# Pairing grease and charge on a PilZ domain protein

What chemical problem does this site pose? The target is a PilZ domain-containing protein from Spirochaetales, and the part addressed here mixes opposites. Greasy side chains (Leu34, Met37, Phe65, Phe95, Leu96) sit beside acids (Asp38, Asp41, Glu42, Glu69, Glu88, Glu89) and bases (Arg57, Lys60, Lys92). A binder has to cover the first group while matching the charges of the others. Every structure and every verdict below is a computer prediction of interface quality; no experiment backs them.

Target sequence: MKLLLVLGSDDTYNLISLYVKPLGFELIRYHHVLKAMDNIDETDPAGIIISARDFPRHWKTMVQFVRSERPKDACPIIILKGDNFPLEETSKAFFLGVSGIVSETLDNSSEVDRLQGILSRYMPVDEKRRTRRYHAENWQRFNFIFANPRDQILITGEVKTISSGGLSFLPDHANLMKDVNLNTELTECSLRAGSVILSPVCRLARTGRIVSMEFLSFQDNEQDILDKYIESLPLKELKYKELPTEVEPVEEPASSP

The starting binder, a 63-residue miniprotein and the first parent: MKYKFVRRLEERLSEGELIDFVKNFLEMRADDDDGGGPLAAELLASVSSRESAVEAYVSYLEQ

## The middle of helix 2

What happens when Asn24→Glu and Phe25→His are made together on the binder's helix 2? In the parent, Asn24 has only marginal contact with the target's Gln64, while Phe25 packs on the target's Thr61 and Gln64. The modelled interface improves clearly, and this mutant becomes the parent. Glu24 now hydrogen-bonds to Gln64, and His25 hydrogen-bonds to Thr61 while still packing on it. Polar side chains probably suit these polar neighbours, though the pair doesn't show which edit matters more.

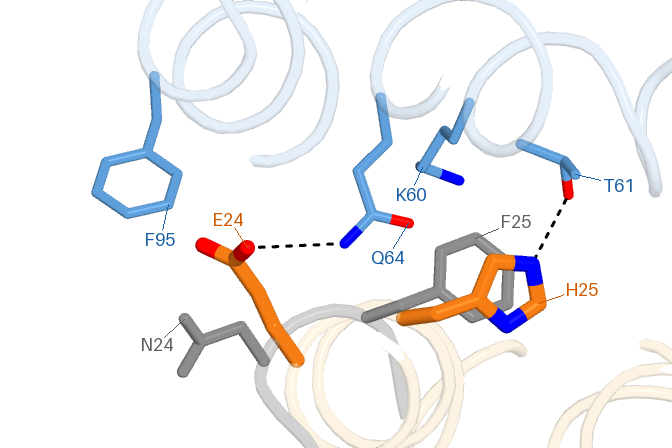
Asn24→Glu and Phe25→His near the target's Lys60, Thr61, Gln64 and Phe95, with the old side chains gray, the new ones orange and the target's residues blue. Dashes in these pictures mark polar contacts in a single prediction; the text follows the consensus of the predictions, so the two can differ.

## Helix 1 and the two chain ends

Can helix 1 take Arg8→Tyr with Arg12→Ile? Arg8 forms salt bridges with the target's Asp41 and Glu69, close to the like-charged Arg70. Arg12 pairs with Glu69 too, and its side chain hydrogen-bonds to Ser68. The modelled interface deteriorates severely, so the parent stays. The mutant isn't placed reliably on the target, so no new contacts can be read. Both edits remove a positive charge facing acids, a likely part of the trouble.

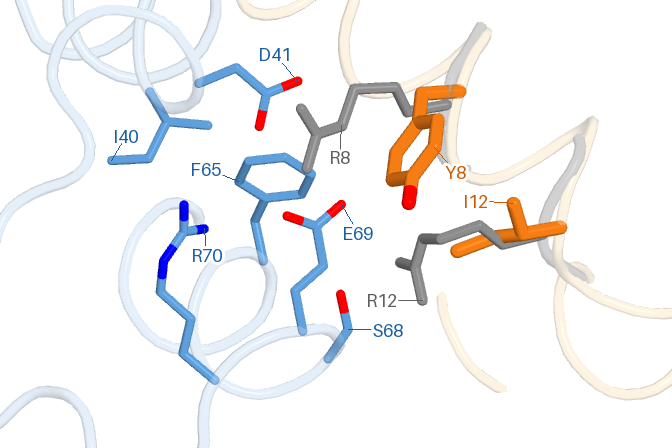
Arg8→Tyr and Arg12→Ile, laid onto the earlier design's pose, near the target's Ile40, Asp41, Phe65, Ser68, Glu69 and Arg70.

What do Tyr3→Leu, in the loop before helix 1, and Leu9→Arg, on that helix, do together? Tyr3 packs on the target's Leu34 and Asp38; Leu9 packs on Phe65. Again the modelled interface deteriorates severely, and the parent is kept. Leu3 is left with a faint touch on Asp38. Arg9, by contrast, gains a salt bridge with Glu69 and hydrogen bonds to Ser68 and the backbone of Phe65. Those additions don't explain the poor result; the lost packing of Tyr3 may contribute.

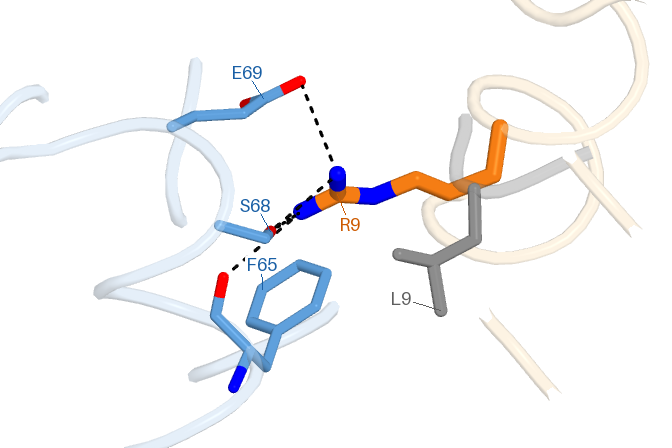
Leu9→Arg near the target's Phe65, Ser68 and Glu69.

And Tyr3→Ile with Tyr60→Pro, one edit near each end of the chain? Tyr3 does the packing just described. Tyr60, at the end of helix 4, packs on the target's Arg57 and hydrogen-bonds to it through both backbone and side chain. The modelled interface deteriorates severely, leaving the parent unchanged. The binder's position becomes uncertain, so its contacts can't be interpreted. Proline fits poorly into helices, which may be one cause, but the edits are not separated.

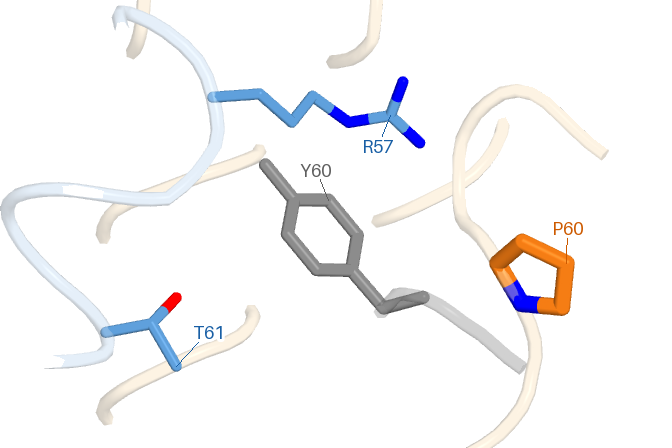
Tyr60→Pro, laid onto the earlier design's pose, near the target's Arg57 and Thr61.

## From the helix 2 seam to the helix 4 anchor

How does the site respond to Phe21→Tyr on helix 2 and Gln63→Ala at the chain's end? Phe21 packs on the target's Gln64 and makes a backbone hydrogen bond to it; Gln63 makes a backbone hydrogen bond to Arg57. The modelled interface improves clearly, and the mutant becomes the parent. Tyr21 keeps both older contacts and adds a side-chain hydrogen bond to the backbone of Phe65, whereas Ala63 just brushes Arg57. The extra hydroxyl is a plausible benefit, but the edits were made together.

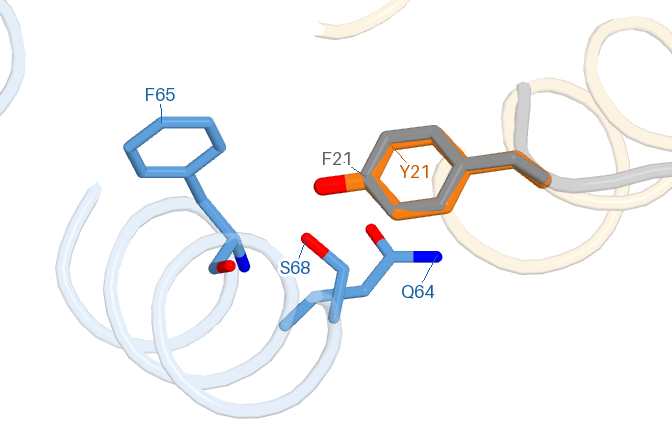
Phe21→Tyr near the target's Gln64, Phe65 and Ser68.

What if helix 1 carries Phe5→Tyr and Leu9→Trp? Phe5 packs on the target's Leu34, Met37, Asp38 and Phe65 and makes a backbone hydrogen bond to Asp38. Leu9 packs on Phe65. The modelled interface deteriorates severely; the parent remains. Tyr5 keeps the backbone bond but no longer packs on Leu34 or Met37, while Trp9 still packs on Phe65. A polar hydroxyl probably sits less well in this greasy patch.

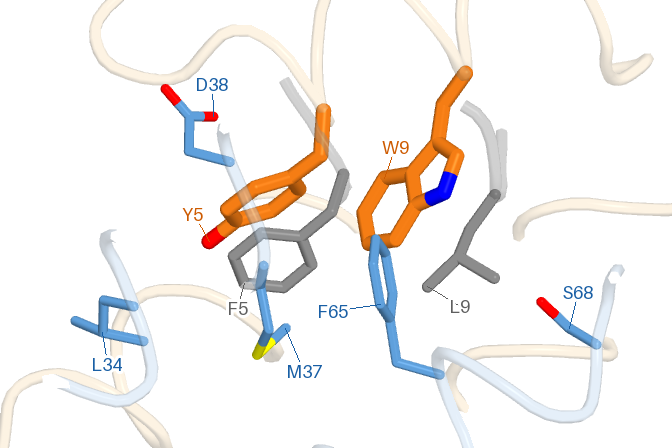
Phe5→Tyr and Leu9→Trp near the target's Leu34, Met37, Asp38, Phe65 and Ser68.

Next, what about Arg29→Phe on helix 2 with Leu61→Glu on helix 4? Arg29 hydrogen-bonds to the backbone of the target's Arg57 despite lying near the like-charged Lys60. Leu61 packs on Leu34 and Thr61 and makes a backbone hydrogen bond to His58. This mutant's modelled interface deteriorates severely, and the parent stands. No dependable placement emerges, so there are no new contacts to compare. A negative charge beside Leu34 is one likely problem; the role of Arg29 stays open.

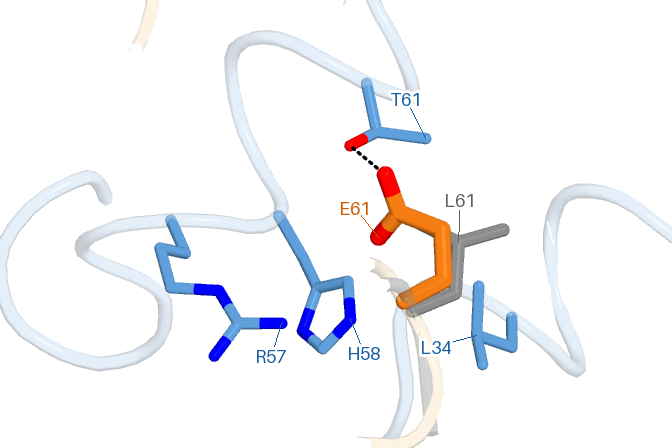
Leu61→Glu near the target's Leu34, Arg57, His58 and Thr61.

Do Arg12→Ala and Met28→Val change the picture? Arg12 binds the target's Ser68 and Glu69 by hydrogen bonds, packing and a salt bridge. Met28 packs on Lys92, Phe95 and Leu96, with a backbone hydrogen bond to Lys92. Here the modelled interface deteriorates plainly, though not severely, and the parent is retained. Val28 keeps every contact of Met28, while Ala12 has no lasting contact with the target. The lost charge at position 12 is therefore the likelier cause.

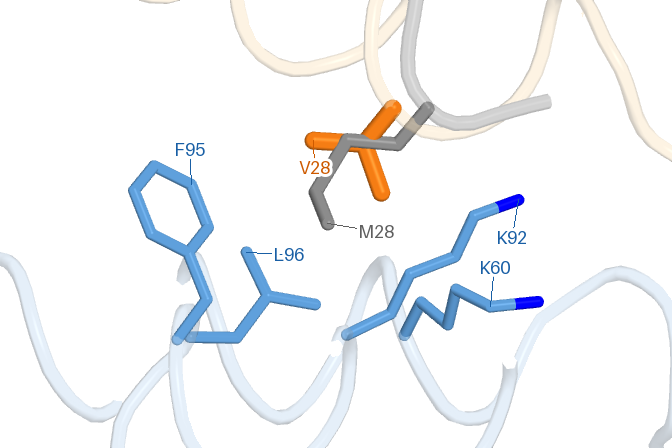
Met28→Val near the target's Lys60, Lys92, Phe95 and Leu96.

What comes of Glu24→Asn, which restores the original residue, alongside Met28→Ile? Glu24 hydrogen-bonds to the target's Gln64, and Met28 makes the contacts just listed. The modelled interface holds level, so the parent is not replaced. Asn24 has only slight contact with Gln64; Ile28 keeps its backbone bond and its packing on Lys92 and Leu96 but loses Phe95. Ile is greasy like Met, which may be why the swap is tolerated.

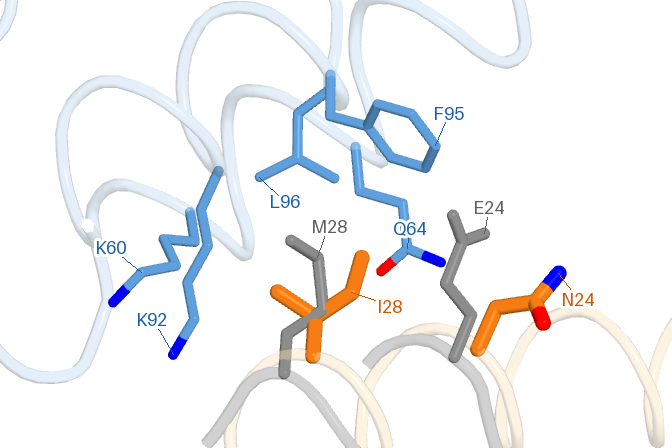
Glu24→Asn and Met28→Ile near the target's Lys60, Gln64, Lys92, Phe95 and Leu96.

How do Phe5→Val and Leu61→Gln fare as a pair? Phe5 fills the patch around the target's Leu34, Met37 and Phe65, and Leu61 packs on Leu34 and Thr61. The modelled interface deteriorates severely, and the parent carries on. The prediction can't settle where this mutant sits. One edit shrinks a greasy side chain and the other makes one polar, so both probably weaken the same hydrophobic area.

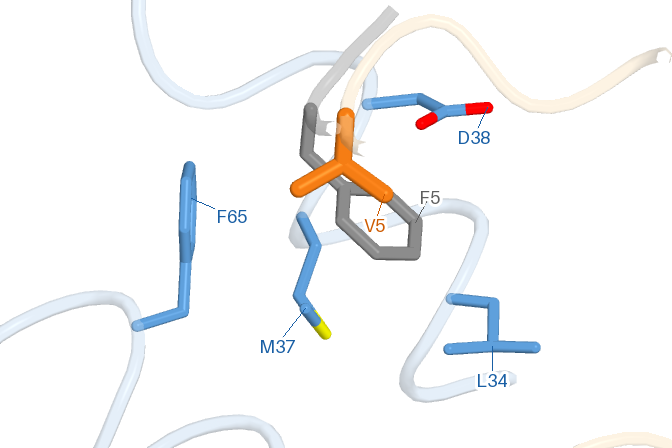
Phe5→Val near the target's Leu34, Met37, Asp38 and Phe65.

## Helix 2, its following loop and their neighbours

What follows from Tyr21→His on helix 2 and Asp32→Tyr in the loop after it? Tyr21 packs on the target's Gln64 and hydrogen-bonds to the backbone of Phe65; Asp32 lies near the like-charged Glu89. The modelled interface deteriorates severely, so the parent stays in place. The whole binder shifts. Tyr32 gains packing on Lys92 and Leu96 and a backbone hydrogen bond to Lys92, but His21 holds no stable contact, and Leu9 loses Phe65. The new contacts probably don't repay those losses.

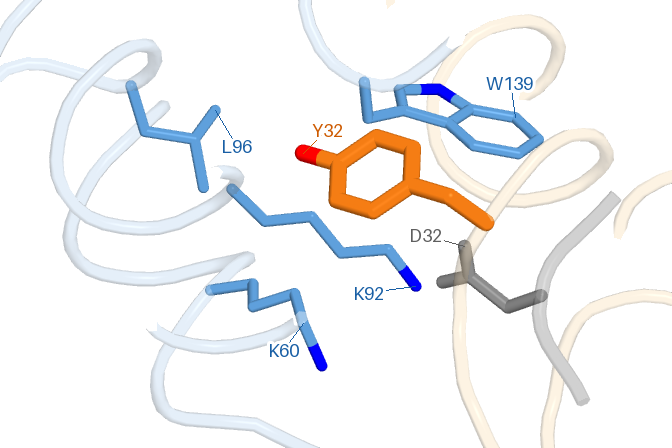
Asp32→Tyr, with the old binder laid onto the new pose, near the target's Lys60, Lys92, Leu96 and Trp139.

Could Arg8→Glu and Tyr21→Lys work together? Arg8 pairs with the target's Asp41 and Glu69, and Tyr21 has its contacts with Gln64 and Phe65. The modelled interface deteriorates severely; the parent is unchanged. Glu8 now faces Asp41 with the same charge, and Lys21 only grazes Ser68. Repulsion at position 8 is a likely contributor, alongside the contacts lost at position 21.

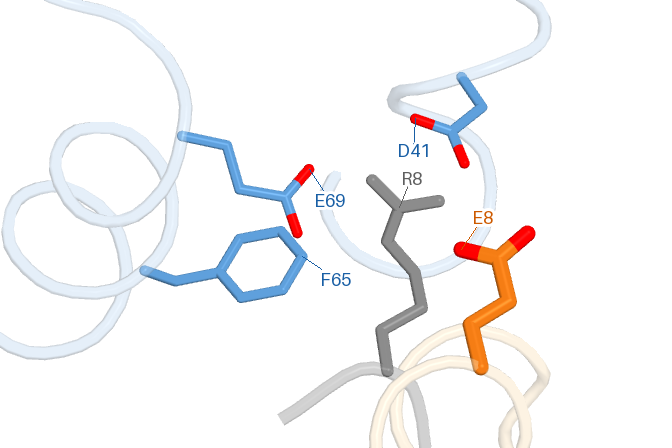
Arg8→Glu near the target's Asp41, Phe65 and Glu69.

What do Lys4→Arg, on helix 1, and Tyr21→Phe do? Lys4 packs on the target's Asp38, makes a backbone hydrogen bond to it and forms a salt bridge with Glu42. Tyr21 is as before. The modelled interface deteriorates plainly, and the parent holds. Arg4 keeps all of Lys4's contacts and adds a side-chain hydrogen bond to the backbone of Asp38. Phe21 loses the bond to Phe65's backbone, which may matter more, as phenylalanine has no hydroxyl to replace it.

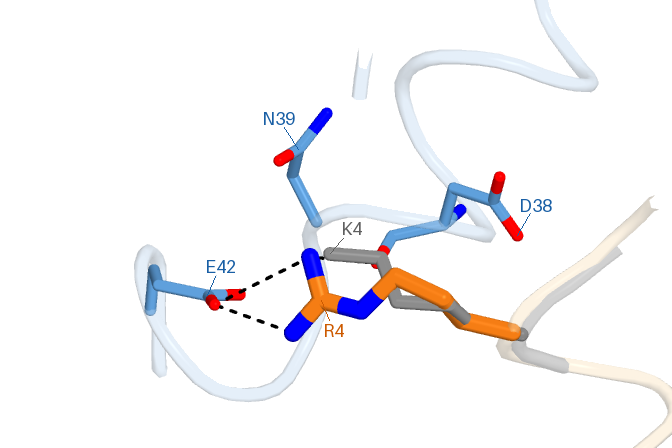
Lys4→Arg near the target's Asp38, Asn39 and Glu42.

Is there room for Asp32→Ser with Tyr57→Met on helix 4? Asp32 sits near the target's Glu89, and Tyr57 makes only light contact with Met37 and Thr61. The modelled interface deteriorates severely, and the parent is kept. Neither new residue holds a steady contact, and Tyr60 loses its side-chain hydrogen bond to Arg57. The direct contacts don't explain so large a drop.

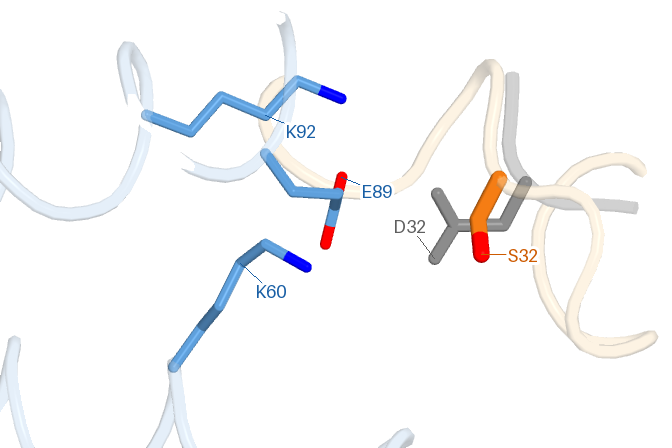
Asp32→Ser near the target's Lys60, Glu89 and Lys92.

What about Asp31→Tyr in the same loop, with Ala63→Phe at the chain's end? Asp31 forms a salt bridge with the target's Lys92, though it also lies near Glu88; Ala63 just grazes Arg57. The modelled interface deteriorates plainly, and the parent remains. Tyr31 makes no lasting contact, and Phe63 adds nothing beyond a similar graze. An uncharged tyrosine can't replace the salt bridge, a probable part of the loss.

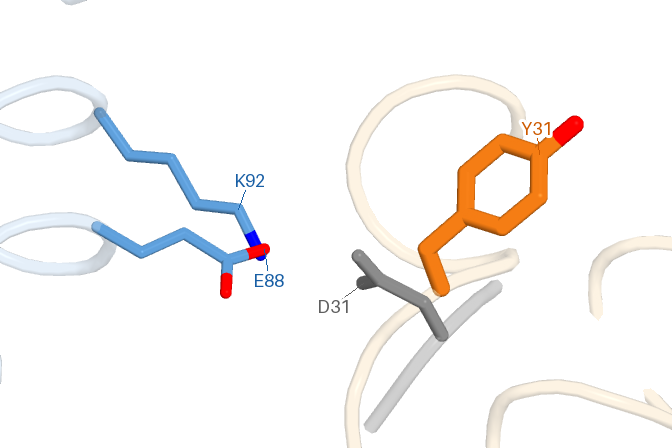
Asp31→Tyr near the target's Glu88 and Lys92.

## Helix 4 and the greasy patch

How does the interface take His25→Val together with Leu61→Glu? His25 hydrogen-bonds to the target's Thr61 and packs on it; Leu61 packs on Leu34 and Thr61. The modelled interface deteriorates severely, and the parent stays. Val25 packs on Thr61 and Gln64, while Glu61 keeps its packing and even hydrogen-bonds to Thr61. Contact alone is evidently not enough; a charge against greasy Leu34 is a likely penalty.

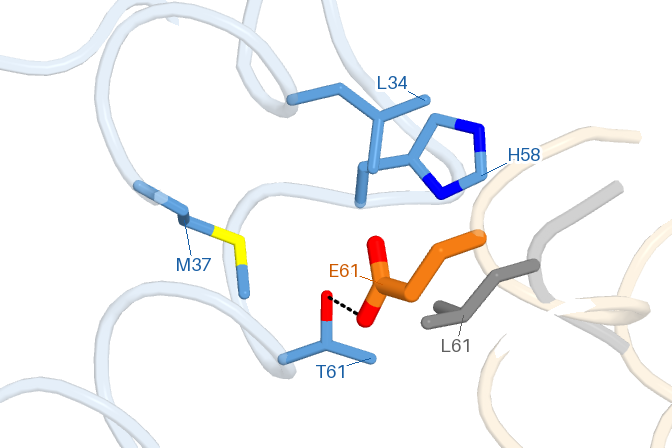
Leu61→Glu near the target's Leu34, Met37, His58 and Thr61.

What results from Phe5→Val with Ala63→Arg? Phe5 packs on the target's Leu34, Met37, Asp38 and Phe65, and Ala63 only skims Arg57. The modelled interface deteriorates severely, so the parent is retained. Val5 still packs on Met37 and Phe65 but loses Leu34 and Asp38, while Arg63 gains a backbone hydrogen bond to Arg57. Valine is probably too small to cover the patch.

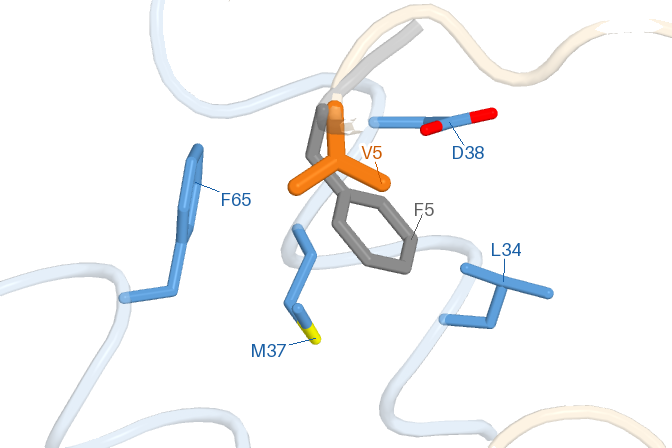
Phe5→Val near the target's Leu34, Met37, Asp38 and Phe65.

And Tyr57→Asn with Leu61→Gly, both on helix 4? Tyr57 has slight contact with the target's Met37 and Thr61; Leu61 packs on Leu34 and Thr61. The modelled interface deteriorates severely, and the parent stands. The mutant has no trustworthy position on the target. Glycine has no side chain to cover Leu34, a likely factor.

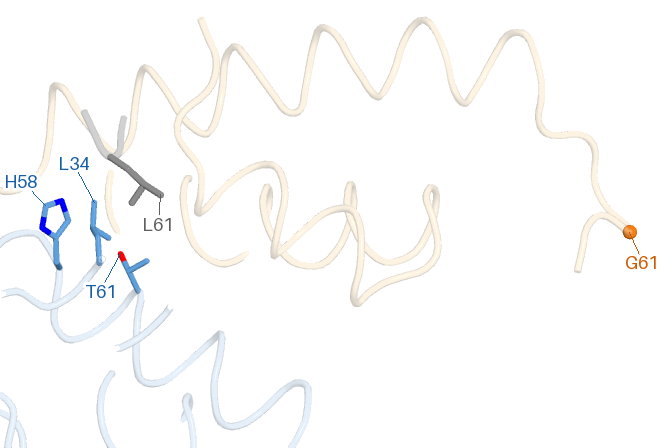
Leu61→Gly, laid onto the earlier design's pose, near the target's Leu34, His58 and Thr61.

Which design, then, is the best overall? It is the parent established by Phe21→Tyr with Gln63→Ala, which also carries Asn24→Glu and Phe25→His. Its modelled interface is far better than the starting binder's, and its placement is predicted with confidence.

Final binder sequence: MKYKFVRRLEERLSEGELIDYVKEHLEMRADDDDGGGPLAAELLASVSSRESAVEAYVSYLEA

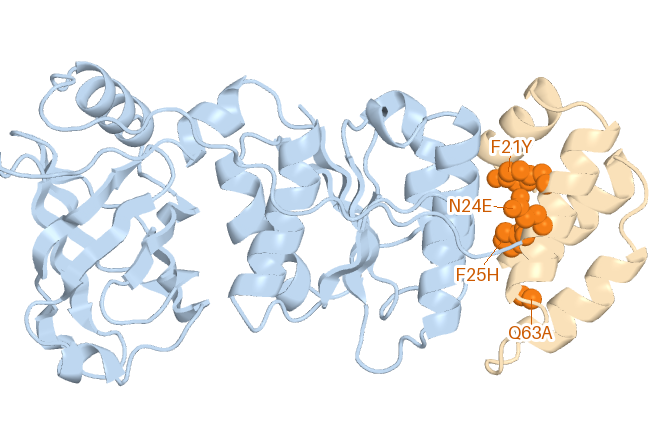
The whole final complex, with the target pale blue, the binder pale orange and the side chains that differ from the start shown as orange spheres.

## What this target wants from a binder

Which positions carry the interface? The predictions favor a large, greasy, aromatic residue at position 5 and leucine at 61, both against the target's Leu34. Every replacement tried at either position came with a severe decline, though always alongside another edit. Position 28 also wants a greasy residue, but valine or isoleucine seems able to stand in for methionine.

Where does charge belong? Positive side chains at 8 and 12 suit the target's Asp41 and Glu69, and a negative charge at 8 is best avoided. Lysine at 4 faces Asp38 and Glu42, where arginine makes similar contacts. Asp31 seems useful opposite Lys92. Asp32 is also favored, but its contacts don't say why.

What of the polar seam? Tyrosine at 21 looks best, joining packing to a hydrogen bond. Histidine at 25 appears in the best design, while glutamate at 24 seems optional. Tyrosines at 3 and 60 are probably worth keeping, but their edits were never tested alone. The main things to avoid are polar or shrunken residues against Leu34, and trusting a new contact to make up for a lost anchor.